# Side-chain swaps in a nanobody against a RelE/ParE family toxin

Our target is a type II toxin-antitoxin system RelE/ParE family toxin from Micrococcales: MTFAWREHDEAHEELRAAVHWYEDKREGWGDSIADAVESAVDSILDPSISWGFYRGRRRTPQVYSRSVAGFPFDIIYLLIDGEVYIVAYAHERRHPGYWEHRVKG

Our starting binder is a nanobody: EVQLVESGGGVVQPGGSLRLSCAASGFVFGIRALYWYRQAAGIERELIASISSSGSTEYADSVKGRFTISRDNSENTMYLQMNSLRAEDTGLYYCVKGKRSRVRNFLNPDVDHWGQGTLVTVSS

Here is the predicted structure of the unmutated complex.
Amino acid sequence: MTFAWREHDEAHEELRAAVHWYEDKREGWGDSIADAVESAVDSILDPSISWGFYRGRRRTPQVYSRSVAGFPFDIIYLLIDGEVYIVAYAHERRHPGYWEHRVKG
Amino acid sequence: EVQLVESGGGVVQPGGSLRLSCAASGFVFGIRALYWYRQAAGIERELIASISSSGSTEYADSVKGRFTISRDNSENTMYLQMNSLRAEDTGLYYCVKGKRSRVRNFLNPDVDHWGQGTLVTVSS
Repeated sequence: MTFAWREHDEAHEELRAAVHWYEDKREGWGDSIADAVESAVDSILDPSISWGFYRGRRRTPQVYSRSVAGFPFDIIYLLIDGEVYIVAYAHERRHPGYWEHRVKG
Repeated sequence: EVQLVESGGGVVQPGGSLRLSCAASGFVFGIRALYWYRQAAGIERELIASISSSGSTEYADSVKGRFTISRDNSENTMYLQMNSLRAEDTGLYYCVKGKRSRVRNFLNPDVDHWGQGTLVTVSS
């Protein structure tokens, strides 16, 4: 049994832009980050895998992160009513918390 | 679990128009290439249109100029606008998910999931 999930529109556009950017840098790199992101999302949705607090900190509402293997991105997400809500695909060089306006939903 | 649900099929007269929709779930929609296939009775499935994650499109010669594939990533939906329909367009139309973000080979695309199909019948 896996969790239902959804994503913020701004997060969706971040991912699409990242895939495009990497593919422009080298043929096949866009596919590579797309695969890595889907693997990370699959692990977030797997109830046998524990979730890690964003920046190791307790918050209300609680915010979680999952790294994208091989790329400098983290998936930033919430758990709302048993549903995973992805708020950002955050490049590690972005200001921490730039996505916070997306949480107030 | 990947789900692809087609709708919009029906009976139409030659020269008419239909718009097919494919509602998708269970994968990251905006980063995968997507396809429309069709199958007439007794023949093999035919790839008729593709759209990459970036929006680049390709068409089979049999439909070029008459059909338009599009995607709405905010609604996780793919569309096929079919104009100037002909009797030979009759068939079961499938929404198909690609394994990749790009369409690498239109003649042999790398696909992994299929919808159940929606029936289009073009007859007078």

The site on the target is mostly helical. It offers nonpolar Leu15, Val19 and Ala34, with Trp5 on a nearby strand, and several acids, including Glu7, Glu23, Asp31, Asp35 and Glu38.

All structures and binding effects here are computed rather than measured. Each mutant is built on the best design so far, the template, and compared with it. Swaps are always in the binder, and numbering runs sequentially along each chain, not by an antibody scheme.

## R32H

We begin in CDR1, where Arg32 becomes histidine. The starting design has no reliably modelled position on the target, so we cannot say what the arginine touches. R32H is expected to weaken the complex. The mutant's placement is also uncertain, though losing a positive charge may hurt at an acidic site.

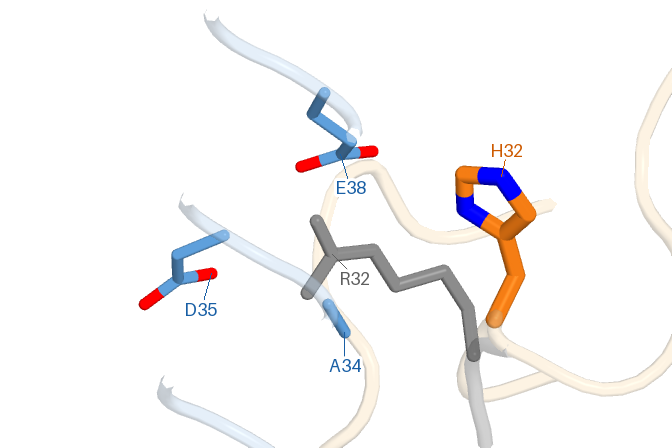
R32H, with the old side chain in gray, the new one in orange, and target Ala34, Asp35 and Glu38 in blue. In every panel, a dashed line is a polar contact in that particular model; a bond that most other predictions lack is treated as absent in the text.

## R102A

In CDR3, Arg102, whose partners are likewise unknown, is trimmed to alanine. With R102A, predicted binding comes out about equal to the template's. No dependable pose emerges, and the arginine, which seems to add little here, stays.

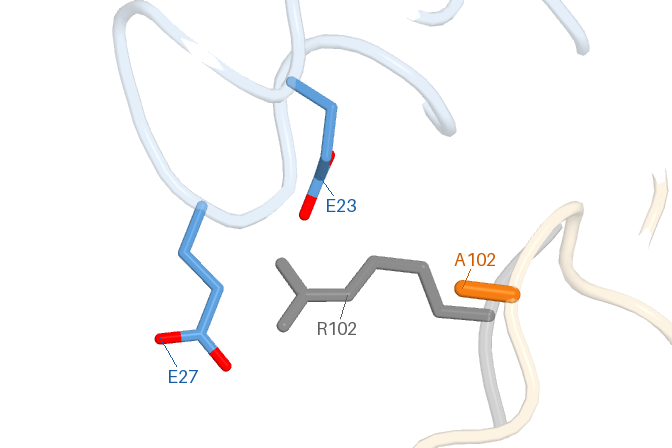
R102A, shown with target Glu23 and Glu27.

## R104T

Two residues along, Arg104, also without assignable contacts, becomes threonine. Modelled engagement of the target persists essentially unchanged. There is still no interface to interpret, and we keep the template.

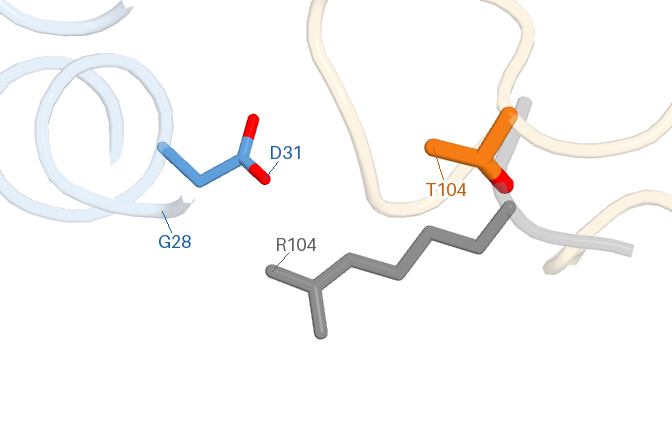
R104T, shown with target Gly28 and Asp31.

## R32S

We return to Arg32 with a small, polar serine. Predicted binding strength seems lower than the template's. The pose remains unresolved, but two different replacements have now cost something, which suggests that arginine's charge or reach is useful.

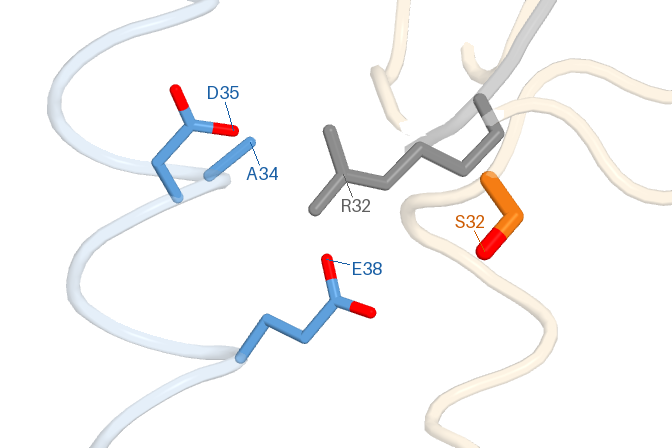
R32S, shown with target Ala34, Asp35 and Glu38.

## V28H/R32K

Now lysine preserves the charge at position 32, while Val28, another CDR1 residue with unknown partners, becomes histidine. The pair is expected to weaken the complex. Without a trustworthy structure or either swap alone, we cannot divide the blame.

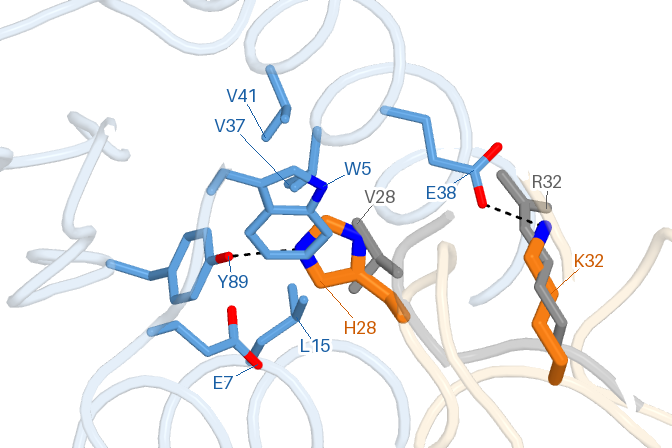
V28H/R32K, with target residues including Trp5, Leu15 and Glu38.

## V28I/G30Y

Still on the unplaced starting design, Val28 grows to isoleucine and Gly30 to tyrosine. With V28I/G30Y, computed binding comes out far stronger, and this mutant becomes the template.

We now have a well-defined pose. Ile28 rests against target Trp5, Leu15 and Glu38, with a backbone hydrogen bond to Glu38. Tyr30 lies against target Glu7, His12, Leu15 and Arg16, and hydrogen bonds to Glu7. The larger side chains plausibly cover the surface around Leu15 together, and replacing glycine may also stiffen the loop. The credit belongs to the pair.

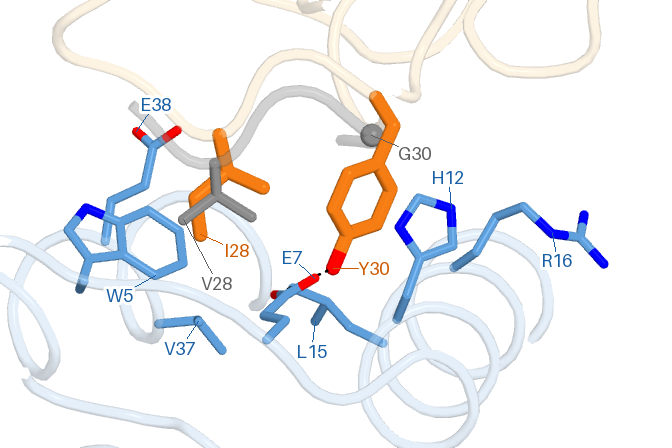
V28I/G30Y, with target residues including Trp5, Glu7, His12, Leu15 and Glu38.

## S54D/R102I

Ser54 in CDR2, which has no stable partner, becomes aspartate. Arg102, which leans on target Glu23 and forms a salt bridge with Asp24, becomes isoleucine. Predicted engagement intensifies, and both swaps carry forward.

Asp54 finds no lasting contact either, and Ile102 only grazes Glu23, although binder Arg104 now settles against that glutamate. These contacts do not readily explain a gain that comes despite a lost salt bridge.

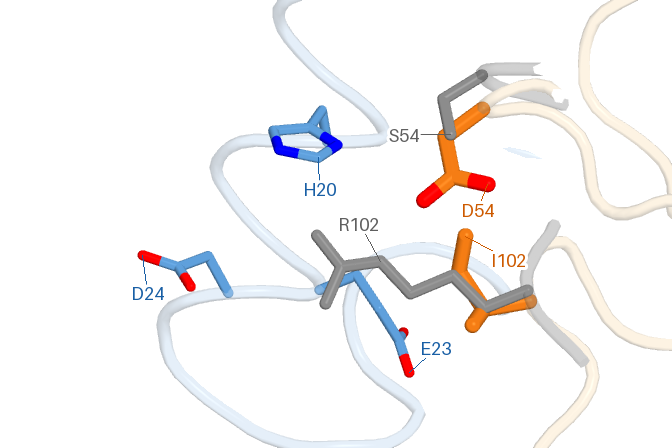
S54D/R102I, shown with target His20, Glu23 and Asp24.

## I28V/Y30F

Here Ile28, on target Trp5, Leu15 and Glu38, shrinks to valine, and Tyr30 loses the hydroxyl that can bond to target Glu7. Predicted binding strength is far lower than the template's.

Val28 keeps Leu15 and Glu38 but trades Trp5 for target Ala34. Phe30 stays on the helix and reaches target Val19, but leaves Glu7. Binder Arg100 also loses its salt bridge to target Asp31, and Arg104 its packing against Glu23. Two small deletions seem to unsettle a wide area, though we cannot separate their effects.

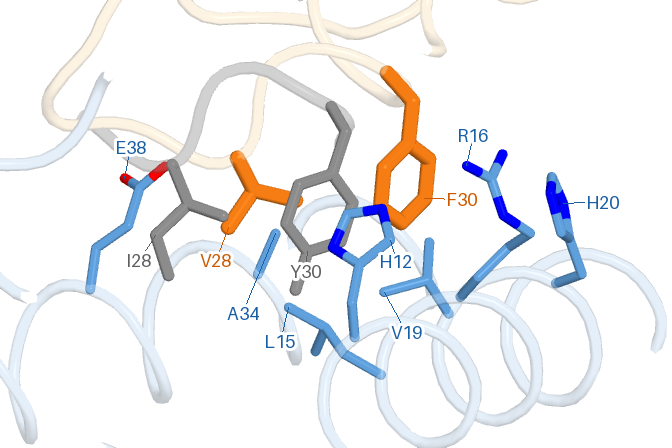
I28V/Y30F, with target residues including His12, Leu15, Val19, Ala34 and Glu38.

## F27H/R100H

Histidine replaces both Phe27 in CDR1, which brushes target Met1 and Glu38, and Arg100 in CDR3, which pairs with target Asp31. Together they are expected to weaken the complex greatly.

His27 meets target Trp5, His100 holds Asp31 by a hydrogen bond instead of a salt bridge, and binder Ser53 gains a backbone hydrogen bond to target Arg16. However, Ile28 loses Trp5 and its backbone bond to Glu38, and Arg32 comes off target Ala34. The disturbed CDR1, the lost charge, or both could be responsible.

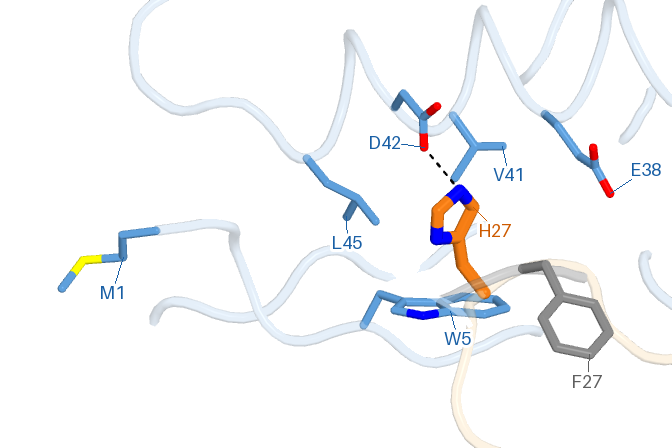
F27H, with target residues including Met1, Trp5, Glu38 and Val41.

## I28N

This time Ile28 changes alone, presenting polar asparagine to target Trp5, Leu15 and Glu38. With I28N, modelled binding comes out far weaker.

Asn28 hydrogen bonds to target Glu7 but retains none of isoleucine's contacts. Binder Ser53 again gains its bond to Arg16, and Arg32 again leaves Ala34. Since asparagine and isoleucine are fairly close in size, the position probably needs nonpolar surface.

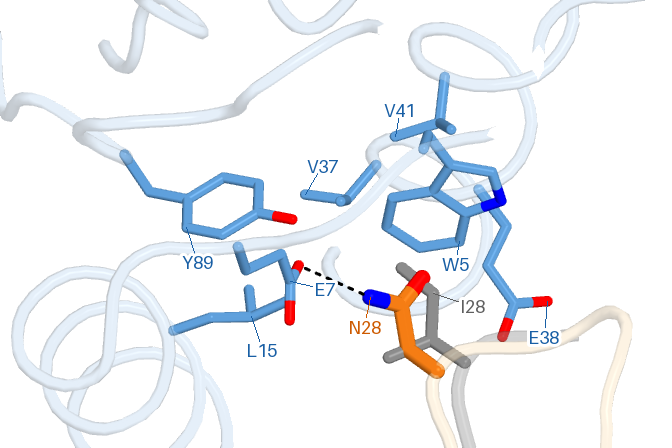
I28N, with target residues including Trp5, Glu7, Leu15 and Glu38.

## I28K

The same isoleucine, whose neighbours include acidic target Glu38, now becomes lysine. Predicted engagement wanes sharply.

Lys28 lies along target Glu38 and Val41 without forming a salt bridge. It gives up Trp5, Leu15 and the backbone bond, and binder Arg32 loses Ala34. A flexible, charged chain apparently cannot stand in for a branched hydrophobic one.

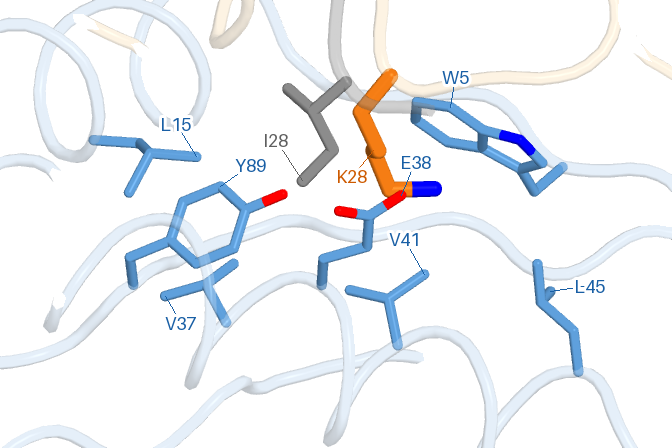
I28K, with target residues including Trp5, Leu15, Glu38 and Val41.

## S101L

Ser101 in CDR3 hydrogen bonds to target Asp31 through both backbone and side chain, and it becomes leucine. Predicted binding strength seems higher, so S101L joins the template.

Leu101 keeps the backbone bond and nestles against target Val19 and Gly30. Burying this nonpolar patch likely outweighs the loss of the hydroxyl's bond and of binder Arg104's packing against Glu23.

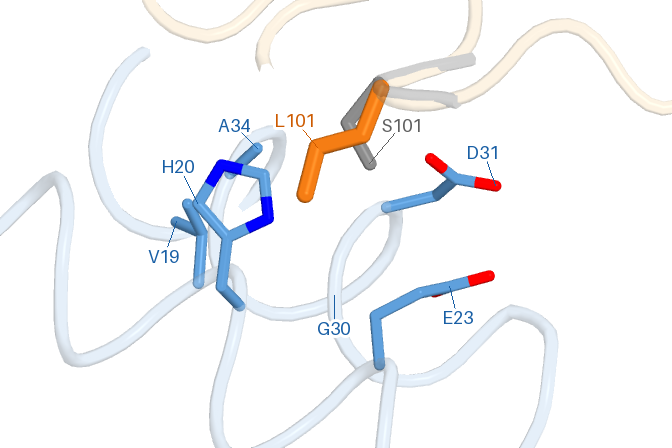
S101L, with target residues including Val19, Gly30 and Asp31.

## R100Y/R104N

Arg100, salt-bridged to target Asp31, becomes tyrosine, and Arg104, bridged to target Glu23 and Glu27, becomes asparagine. These swaps are expected to weaken the complex substantially.

Tyr100 still touches Asp31, Asn104 has no consistent partner, and binder Arg32 slips off Ala34. Removing charge pairs from this acidic stretch is the likely cost, though each arginine's share is unknown.

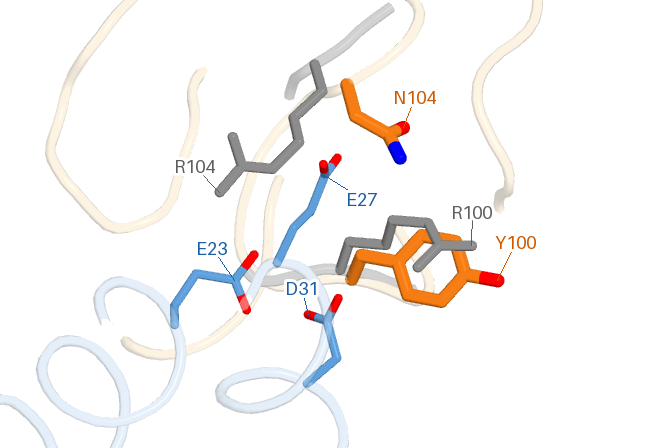
R100Y/R104N, shown with target Glu23, Glu27 and Asp31.

## Y30R/L101Y

Tyr30, spanning target Glu7, His12, Leu15 and Arg16, becomes arginine. Leu101, on target Val19 and Gly30, becomes tyrosine. With both, computed binding comes out far weaker.

Arg30 forms a salt bridge with Glu7 and keeps His12, but abandons Leu15 and Arg16. Tyr101 keeps Val19 and bonds to target His20, leaving Gly30. In the rest of the binder, Arg104 gains a bridge to Asp31, while Ile31 loses Val19 and Ser53 its hydrogen bond to His20. The new polar contacts seem poor compensation for the lost packing.

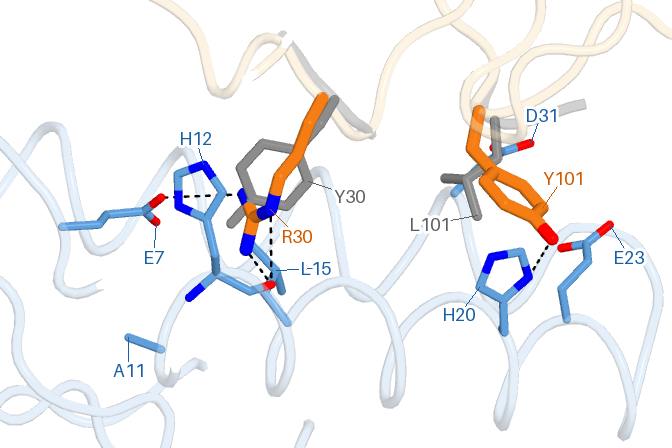
Y30R/L101Y, with target residues including Glu7, His12, His20 and Asp31.

## R100K/L101R

Next, lysine replaces Arg100 at target Asp31, and arginine replaces Leu101 over target Val19 and Gly30. Modelled engagement falls steeply.

Lys100 touches Asp31 without a salt bridge. Arg101 looks well connected, keeping leucine's partners and bridging to target Glu23 and Asp31. Yet binder Ile31, Arg32 and Ser53 lose their respective contacts with Val19, Ala34 and His20. As with tyrosine, a larger residue at 101 may displace its neighbours, although neither swap is tested alone.

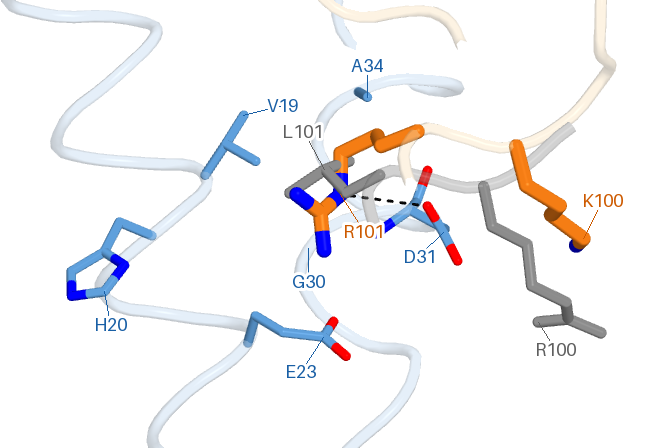
R100K/L101R, with target residues including Val19, Glu23, Gly30 and Asp31.

## F27H

Phe27, which in this template only skims target Glu38, now becomes histidine on its own. Predicted binding strength is far lower.

His27 contacts target Trp5 and Val41 and hydrogen bonds to Tyr89. But Ile28 loses Trp5 and its backbone bond to Glu38, just as in F27H/R100H, and Tyr30 loses Leu15. Phenylalanine may therefore matter by holding CDR1 in a shape that lets its neighbours pack.

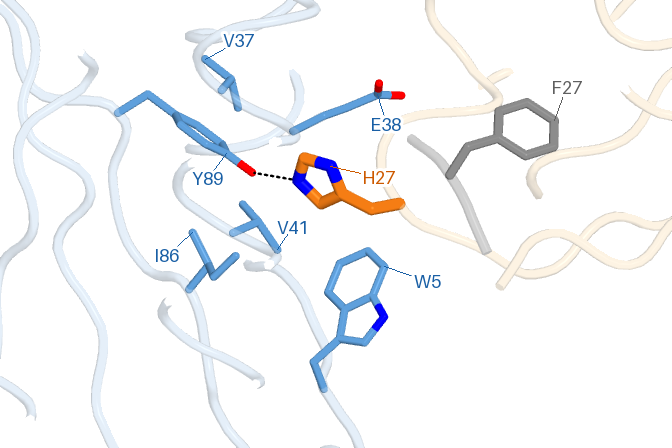
F27H, with target residues including Trp5, Glu38, Val41 and Tyr89.

## D54S/I102F

Asp54, in marginal contact with target His20, reverts to serine. Ile102, lightly touching His20 and Glu23, becomes phenylalanine. The pair is expected to weaken the complex.

Ser54 remains peripheral, while Phe102 presses more fully on His20 and Glu23. Binder Arg104 gains a bridge to Asp31, but Ser53 loses its bond to His20. The ring may interfere with that bond, or Asp54 may help in a way the contacts do not show.

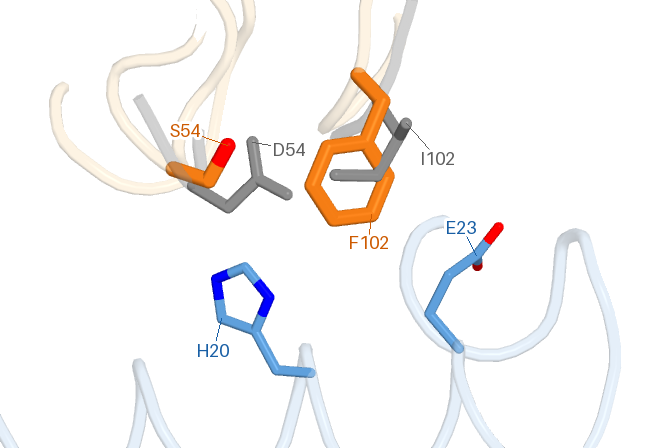
D54S/I102F, shown with target His20 and Glu23.

## R32K/R100H

Arg32, which rests on target Ala34 and bridges to Asp35 and Glu38, becomes lysine. Arg100, paired with target Asp31, becomes histidine. With these swaps, predicted binding comes out weaker.

Lys32 keeps the salt bridges but loses Ala34. His100 makes a hydrogen bond to Asp31, and binder Arg104 picks up a bridge to it. Arginine's combination of reach and charge may be missed at either position.

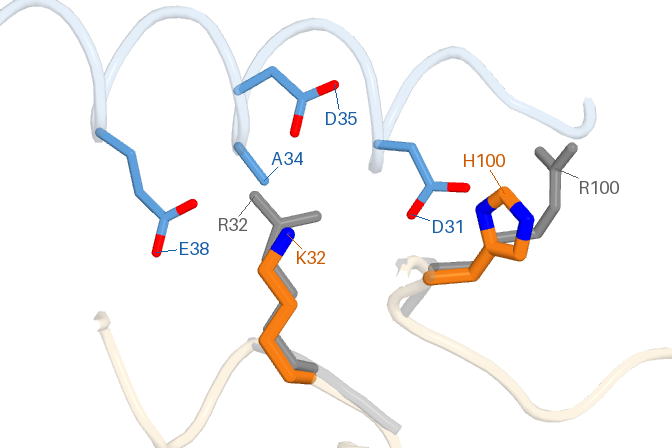
R32K/R100H, shown with target Asp31, Ala34, Asp35 and Glu38.

## V28I/G30Y/S54D/S101L/R102I

The best design overall carries these five swaps and is predicted to bind far more strongly than the start, through a confidently modelled interface.

Its sequence is: EVQLVESGGGVVQPGGSLRLSCAASGFIFYIRALYWYRQAAGIERELIASISSDGSTEYADSVKGRFTISRDNSENTMYLQMNSLRAEDTGLYYCVKGKRLIVRNFLNPDVDHWGQGTLVTVSS

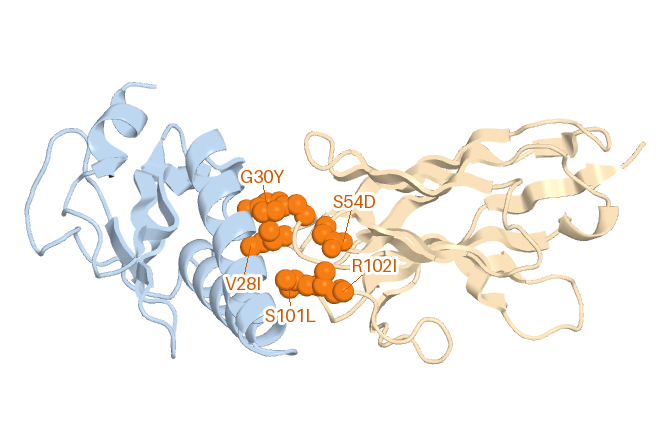
The whole final complex, with the target in pale blue, the binder in pale orange, and side chains that differ from the start as orange spheres.

## What this target wants from a binder

The predictions favor nonpolar packing bordered by positive charge. In CDR1, that means branched, hydrophobic Ile28 on target Trp5 and Leu15, and Tyr30, whose ring lies along the helix while its hydroxyl reaches target Glu7. Binder Ile31 covers target Leu15, Val19 and Ala34, and an aliphatic Leu101 extends the patch to target Gly30.

Around this core, they favor Arg32 facing target Asp35 and Glu38, Arg100 facing Asp31, and Arg104 facing Glu23 and Glu27, with binder Ser53 bonding to His20. Among the arginines, the evidence is most direct for Arg32: Arg100 changes only in pairs, and replacing Arg104 makes little difference in the starting design. Asp54 and Ile102 are favored together, for unclear reasons.

The predictions argue against polar or charged residues at 28 and histidine at 27. Less directly, they also disfavor bulkier residues at 101 and stripping the charge from 100 and 104 together. Above all, they favor judging a swap by the whole interface, since a residue can gain contacts while its neighbours lose theirs.